Designing a nanobody against a gammaproteobacterial outer membrane protein

The site on this outer membrane protein from Gammaproteobacteria posed a mixed chemical problem. It consisted mostly of β-strands, with acidic, basic and hydroxyl-bearing side chains lying beside aromatic and aliphatic ones. A nanobody had to cover the greasy parts while finding partners for any polar groups it took out of water. All the structures and binding effects described here were computed, and none was measured.

Target sequence: MRQLATYAALLAFLAPLAQADNLKAEVGAYRWSYDISGSVRYKSGNSADDIDVNDDLGYNDDNLNSYYVTFEHPLPVLPNIRISRTNIDSSANGRLGKTVNYGNNTFVVNDNVSSEVKLDQTDVTMYYQLFDTVLNVDLGLNAKYIDSRSRITGAISGTETADISGWVPMLYAGFGADLPFTGLSISADGSFAGYQDSTFYDYTLKASYITPWYLGVDVGYRAIRLNLDDFDNSYADIEFDGPFAGAHLKF

Starting nanobody: QVQLQESGGGLVQAGGSLTLSCAVSGLILILDVMGWFRQAPGKEREFVAAINLFTDRTYYTDSVKGRFTISRDNAKNTVFLQMNSLKPEDTAVYYCAAALSFKLYPLRRAEEYDYWGQGTQVTVSS

The two are predicted to dock like this:
Amino acid sequence: MRQLATYAALLAFLAPLAQADNLKAEVGAYRWSYDISGSVRYKSGNSADDIDVNDDLGYNDDNLNSYYVTFEHPLPVLPNIRISRTNIDSSANGRLGKTVNYGNNTFVVNDNVSSEVKLDQTDVTMYYQLFDTVLNVDLGLNAKYIDSRSRITGAISGTETADISGWVPMLYAGFGADLPFTGLSISADGSFAGYQDSTFYDYTLKASYITPWYLGVDVGYRAIRLNLDDFDNSYADIEFDGPFAGAHLKF
Amino acid sequence: QVQLQESGGGLVQAGGSLTLSCAVSGLILILDVMGWFRQAPGKEREFVAAINLFTDRTYYTDSVKGRFTISRDNAKNTVFLQMNSLKPEDTAVYYCAAALSFKLYPLRRAEEYDYWGQGTQVTVSS
Repeated sequence: MRQLATYAALLAFLAPLAQADNLKAEVGAYRWSYDISGSVRYKSGNSADDIDVNDDLGYNDDNLNSYYVTFEHPLPVLPNIRISRTNIDSSANGRLGKTVNYGNNTFVVNDNVSSEVKLDQTDVTMYYQLFDTVLNVDLGLNAKYIDSRSRITGAISGTETADISGWVPMLYAGFGADLPFTGLSISADGSFAGYQDSTFYDYTLKASYITPWYLGVDVGYRAIRLNLDDFDNSYADIEFDGPFAGAHLKF
Repeated sequence: QVQLQESGGGLVQAGGSLTLSCAVSGLILILDVMGWFRQAPGKEREFVAAINLFTDRTYYTDSVKGRFTISRDNAKNTVFLQMNSLKPEDTAVYYCAAALSFKLYPLRRAEEYDYWGQGTQVTVSS
């Protein structure tokens, strides 16, 4: 109830701004059902010290709500802006399949471990529509703000914590097509960052049914992949991926 | 340019409480994280606590969890460290520090902080 009233108030606030400035706005929300997979290693150059997030830590799947607002300007000189929020907050319990060095600790085989990952993300995307016909092509930049906490606690092996904050500049591209006579559209968009041997992907595939006025419904698939290769003694190949469903209002 | 000024240090008996303050002036909007570090004689500067200014999420070193609380007052541009149940091991010079939001960094590392205060002495007697 309070969340719905809050979102209604935000939408009512945004609508006059979009109309008054010949600025189109879109506000959307979706529920993302994602799987967590991959491995991590910290302060070890030996791949035998990799910790599997599924088999060792016990991660499986989780859900979150993601929200965004987009401002579009019809003039080609002004960039469009999207701001979105995605807060991953997952925890798991598991049992180590091997003895590993992780951070400043040695985690022993068969130790019972608990862990959490919090990855709060705010994306500020600025892009231009290169083609805006039945086919759409967007190019731009995305600045992803991260406030992250990762913690592993062993019953007998101790605790290791990593806290990371800051902005990640990323390249952005988007593609879309409206399917004539159906009210359907499809799109793919994503952001990419690379630094030396480390990479960060965040992409979305989406299908939408669009009503004549303000309401659209969306289904799709989102994936976030982080591949760290000796970034501050961290090695990681972690993926969050899965389907989503949601709705948006376009003014 | 950002300026940090600590206050509130002093002498206190073990088990006592003390509140440190860090007044922030200058270009505050570019700051990402503010934190407290401490340095005991003959030891390296160590992380104590931090607060993310965008999310209000707080972080603590394990030895102070449950005893110290970091907080802020946005109206006064001040960050606080409430220190309860003080131990002689907490004796150190406490520094307020601030990090810019222009990079991705591990927030527990002192090298990642761009602005530092002058420090305030906290002494816990047994």

Numbering runs sequentially along each chain, without an antibody scheme. At the start, the nanobody's CDR1 and CDR2 gathered around target Y145 and D147, while CDR3 lay along the target strand from D163 to V168. Each mutant was made from, and compared with, the best design so far.

The first mutant, L107H in CDR3, was computed to be strongly unfavorable. The leucine had rested against target D163 and shared a main-chain hydrogen bond with it. Histidine left no reliable model of the complex, so I could only infer that a polar ring fitted this strand pairing poorly.

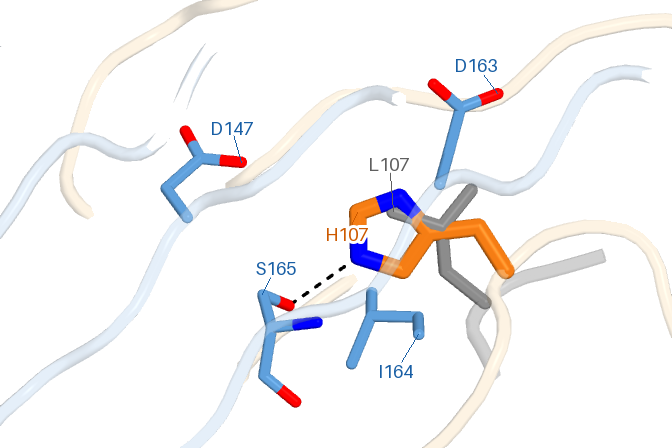
L107H near target D147, D163, I164 and S165, with the old side chain in gray, the new one in orange and target residues in blue. The close-ups each come from a single predicted structure, whose polar contacts are dashed; the description keeps to bonds found in a majority of the models.

With F54P+T55I+Y105G, the modelled interface deteriorated sharply. In CDR2, F54 had leaned on target Y145 and T55 had hydrogen-bonded to target D147, while Y105 in CDR3 had paired with the backbone of target S165. The mutant could not be placed with confidence. It had lost two aromatic rings and a threonine hydroxyl together, so no single mutation could be blamed.

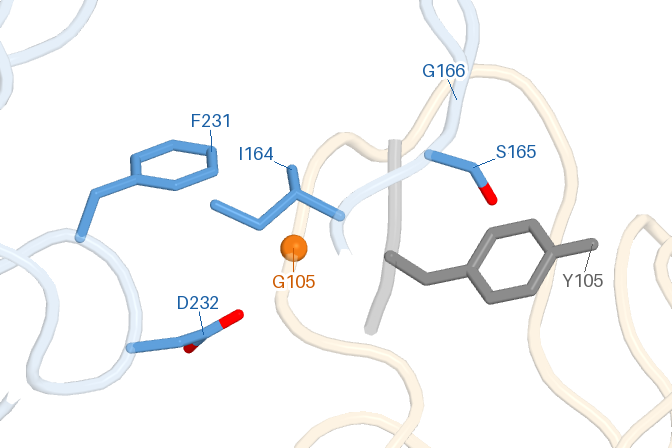
Y105G beside target I164, S165 and G166.

S101A, in CDR3, left the modelled interface essentially unchanged. Serine had only grazed target W167, and alanine brushed both it and neighboring G166. The hydroxyl apparently contributed little, and I kept the starting design as the reference.

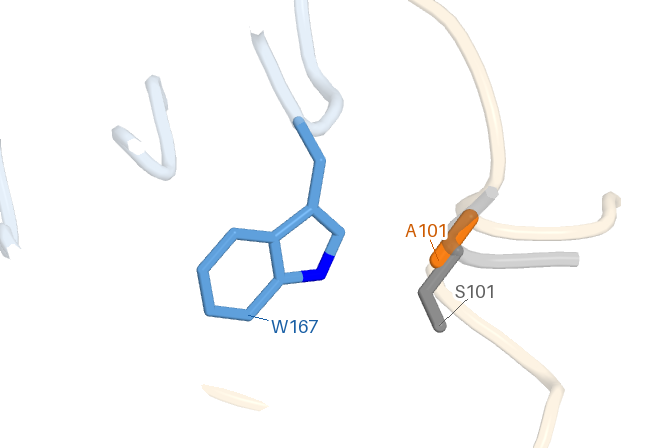
S101A next to target W167.

S101P, at the same position, was computed to be favorable. Where serine had made only glancing contact, proline lay against target W167 and formed a main-chain hydrogen bond with it, necessarily through its carbonyl because proline has no amide hydrogen. Its ring may have held the loop in a suitable shape. This became the best design so far.

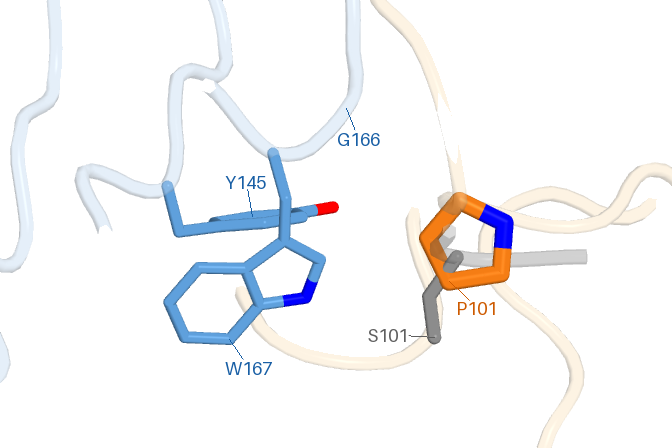
S101P with target Y145, G166 and W167.

For D32N in CDR1, the modelled interface deteriorated greatly. Like aspartate, asparagine touched target Y145 and hydrogen-bonded to it and to target S165, so its own contacts did not explain the result. Nearby, binder N52 shifted from target D147 toward Y145 and lost its bond to S165. The charged carboxylate may have been the better acceptor for organizing this network.

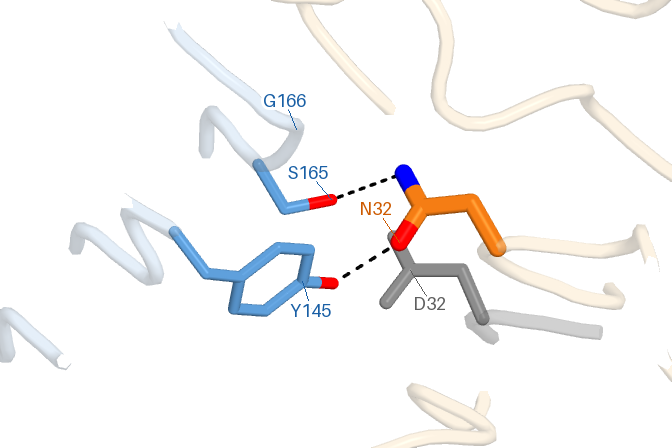
D32N facing target Y145, S165 and G166.

The CDR3 mutant L100R+F102W+Y105R was computed to be favorable. Position 100 made no lasting target contact before or after, and position 102 still only skimmed target W167. R105 kept the tyrosine's main-chain pairing with target S165 and added further hydrogen bonds to that residue. Binder L104 and L107 also settled against the strand, although N52 lost its bond to target S165. Arginine's hydrogen-bond donors offered a plausible explanation, but no mutation was tested alone. All three were carried forward.

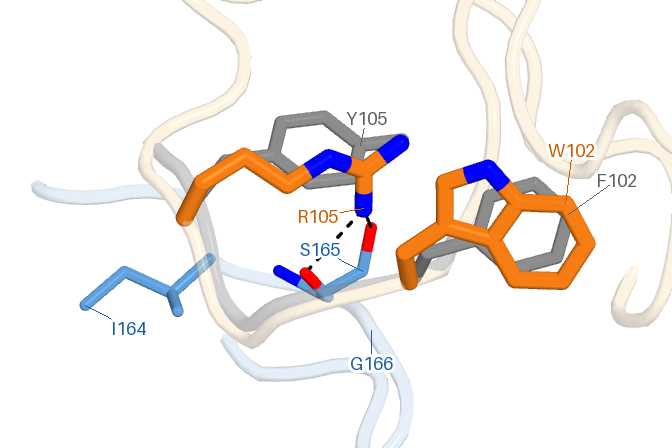
Y105R and F102W near target I164, S165 and G166.

D32V made the modelled interface deteriorate severely, and no dependable binding arrangement emerged. Valine's side chain could not replace the aspartate's hydrogen bonds to target Y145 and S165. Together with the asparagine result, this suggested a need for the carboxylate itself.

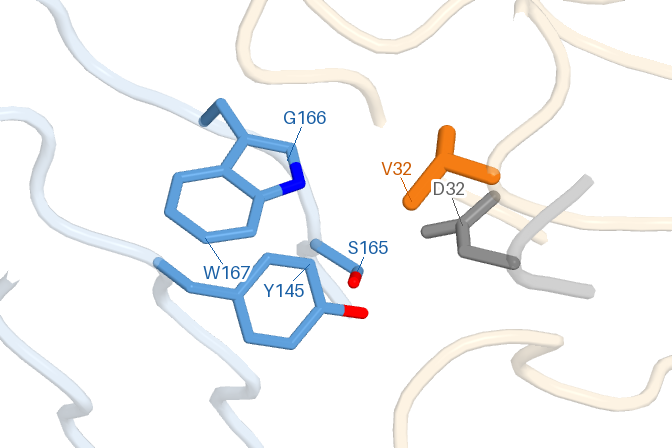
D32V beside target Y145, S165, G166 and W167.

N52I+D56G+R109K was computed to be highly unfavorable. In CDR2, I52 touched target Y145 but lacked the asparagine's hydrogen bonds to it and to D147, and G56 gave up a salt bridge to target R2. In CDR3, K109 preserved the arginine's salt bridge to target D232. This mutant alone could not separate their effects.

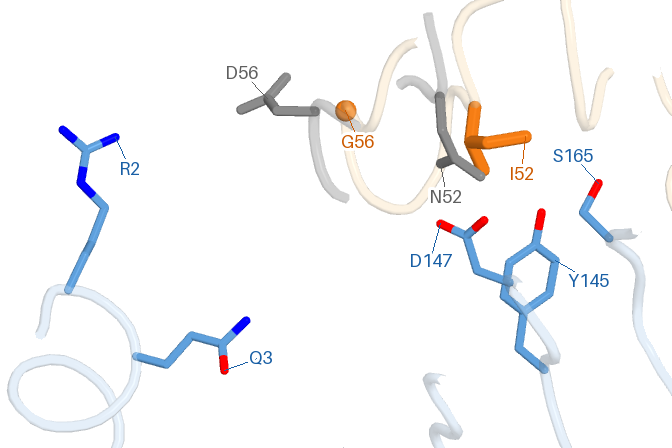
N52I and D56G with target R2, Y145, D147 and S165.

N52I on its own was also computed to be very unfavorable, so it sufficed for a large loss. Nonpolar contact with target Y145 again replaced the hydrogen bonds. Binder D32 also lost its bond to target S165, and binder D56 its salt bridge, suggesting that the asparagine helped position its neighbors.

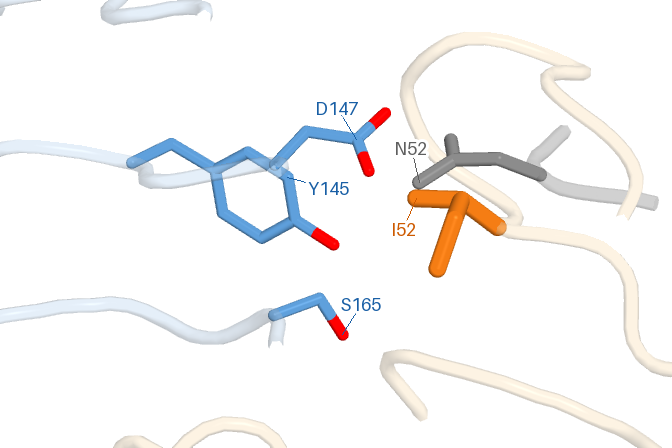
N52I among target Y145, D147 and S165.

The modelled interface deteriorated with N52A too, though less drastically. Alanine hardly reached target Y145 and S165, the asparagine's hydrogen bonds vanished, and binder D32 lost its hold on both residues. A small side chain was perhaps easier to accommodate than isoleucine, but it could not sustain the network either.

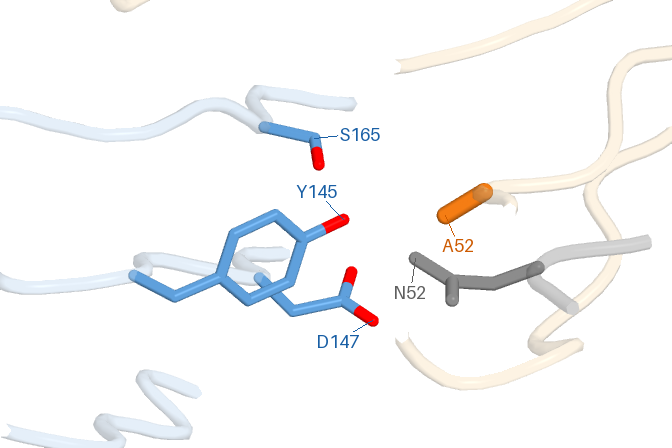
N52A near target Y145, D147 and S165.

N52Q+Y59E+K103E was computed to be heavily unfavorable and yielded no trustworthy placement. It lengthened the amide at 52, removed the hydrogen bond from binder Y59 to target D147, and reversed the charge of a CDR3 lysine that had lightly touched target S165 to W167. Glutamate near target D147 and D163 might have been repelled, but its share was unresolved.

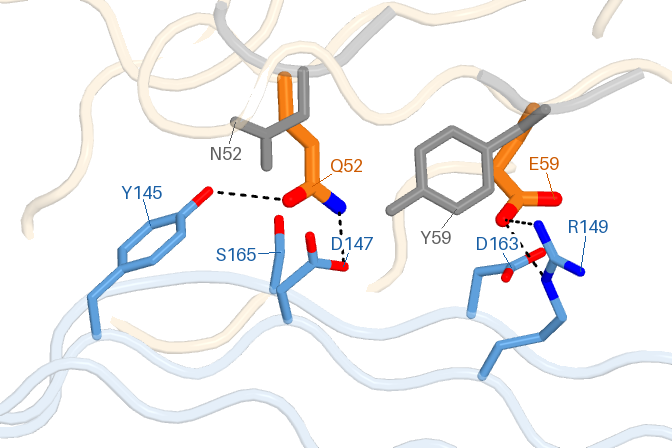
N52Q and Y59E with target Y145, D147, R149 and D163.

After P101I, the modelled interface deteriorated markedly. Isoleucine retained proline's contact and main-chain bond with target W167, yet binder D32 lost its bond to target S165, and binder N52 its bond to target D147. Touching the tryptophan was evidently not enough. Given that alanine had merely matched serine, proline's compact, rigid ring seemed the useful feature.

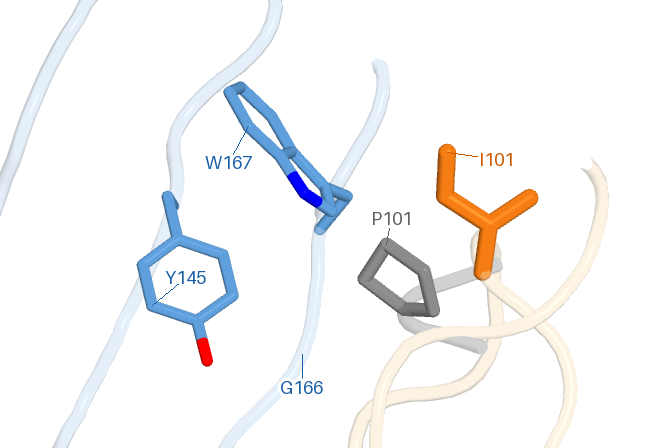
P101I beside target Y145, G166 and W167.

D56E in CDR2 was computed to be about neutral. Glutamate kept the salt bridge to target R2, though without the aspartate's close packing. Either length of acid seemed acceptable, and D56 stayed.

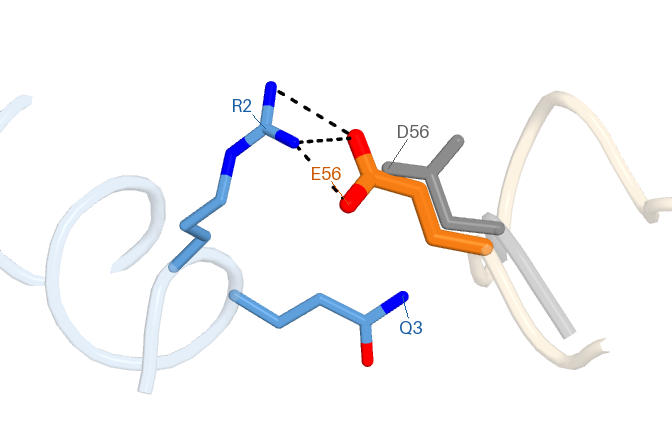
D56E next to target R2 and Q3.

F54N+R57K+L104T caused the modelled interface to deteriorate steeply, leaving no credible pose. Binder F54 had covered target Y145, R57 had formed a salt bridge with target D120, and L104 had nestled among target I146, I164 and V168. Putting polar groups in place of two hydrophobic contacts was a likely cause, though no mutation was isolated.

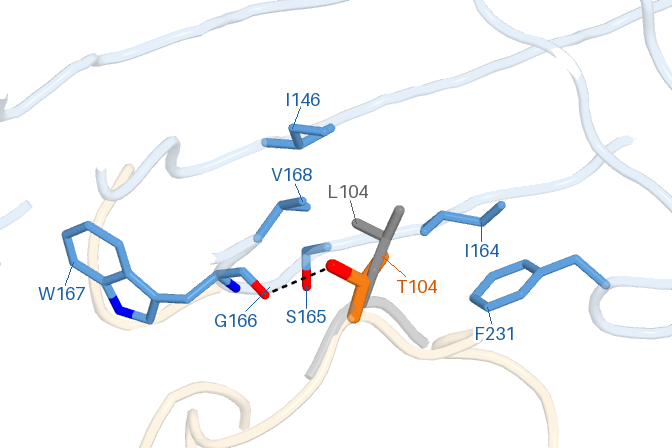
L104T amid target I146, I164, V168 and F231.

N52K was computed to be strongly unfavorable. Lysine hydrogen-bonded to target Y145 and S165 but, despite its positive charge, did not take over the asparagine's bond to target D147. Binder T55 lost its grip on that aspartate as well. As with isoleucine and alanine, the missing piece appeared to be a short polar group bridging target Y145 and D147.

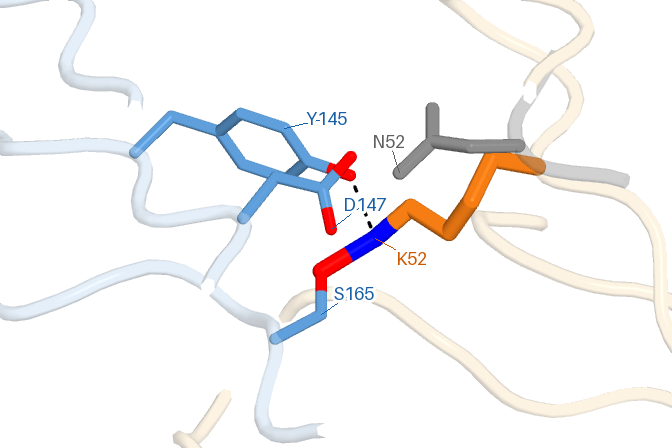
N52K with target Y145, D147 and S165.

With R57N in CDR2, the modelled interface improved. Arginine had formed a salt bridge with target D120 while lying against the like-charged target K118. Asparagine hydrogen-bonded to both and to target D147, and binder K65 and R108 no longer sat close to target R149. A neutral amide, able to donate and accept, probably suited this patch of mixed charges better. The mutation was kept.

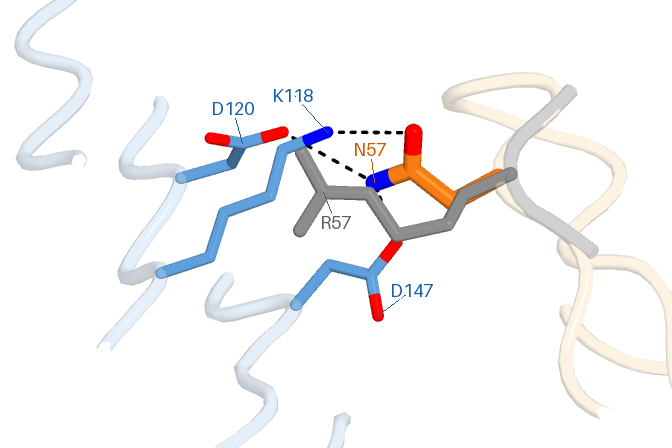
R57N among target K118, D120 and D147.

That mutant was the best overall. It carried R57N+L100R+S101P+F102W+Y105R, and its confidently modelled interface was predicted to be much better than the starting one.

Final nanobody: QVQLQESGGGLVQAGGSLTLSCAVSGLILILDVMGWFRQAPGKEREFVAAINLFTDNTYYTDSVKGRFTISRDNAKNTVFLQMNSLKPEDTAVYYCAAARPWKLRPLRRAEEYDYWGQGTQVTVSS

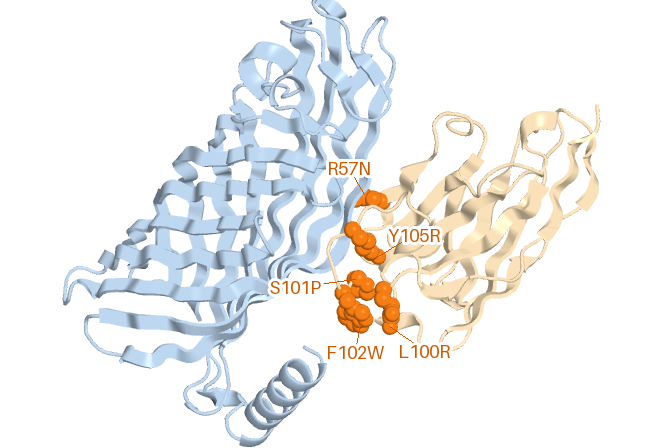
The final complex, with the target in pale blue, the nanobody in pale orange and side chains that differ from the start as orange spheres.

The predictions favored a precisely fitted polar network around target Y145, D147 and S165. The binder did best with aspartate at 32, asparagine at 52 and another asparagine at 57, reaching target K118 and D120. F54, T55 and Y59 accompanied them, though these were changed only in combinations.

Along the target strand from D163 to V168, the predictions favored CDR3 main-chain pairing, with proline at binder position 101 and leucine at 107. The best design also had leucine at 104 in the hydrophobic patch and arginine at 105 by target S165, neither tested alone. Binder R108 and R109 supplied positive partners for target D163 and D232.

The changes the predictions argued against were removing the charge at binder position 32, putting a nonpolar or long side chain at 52, replacing the proline at 101 with a branched residue, and introducing histidine at 107.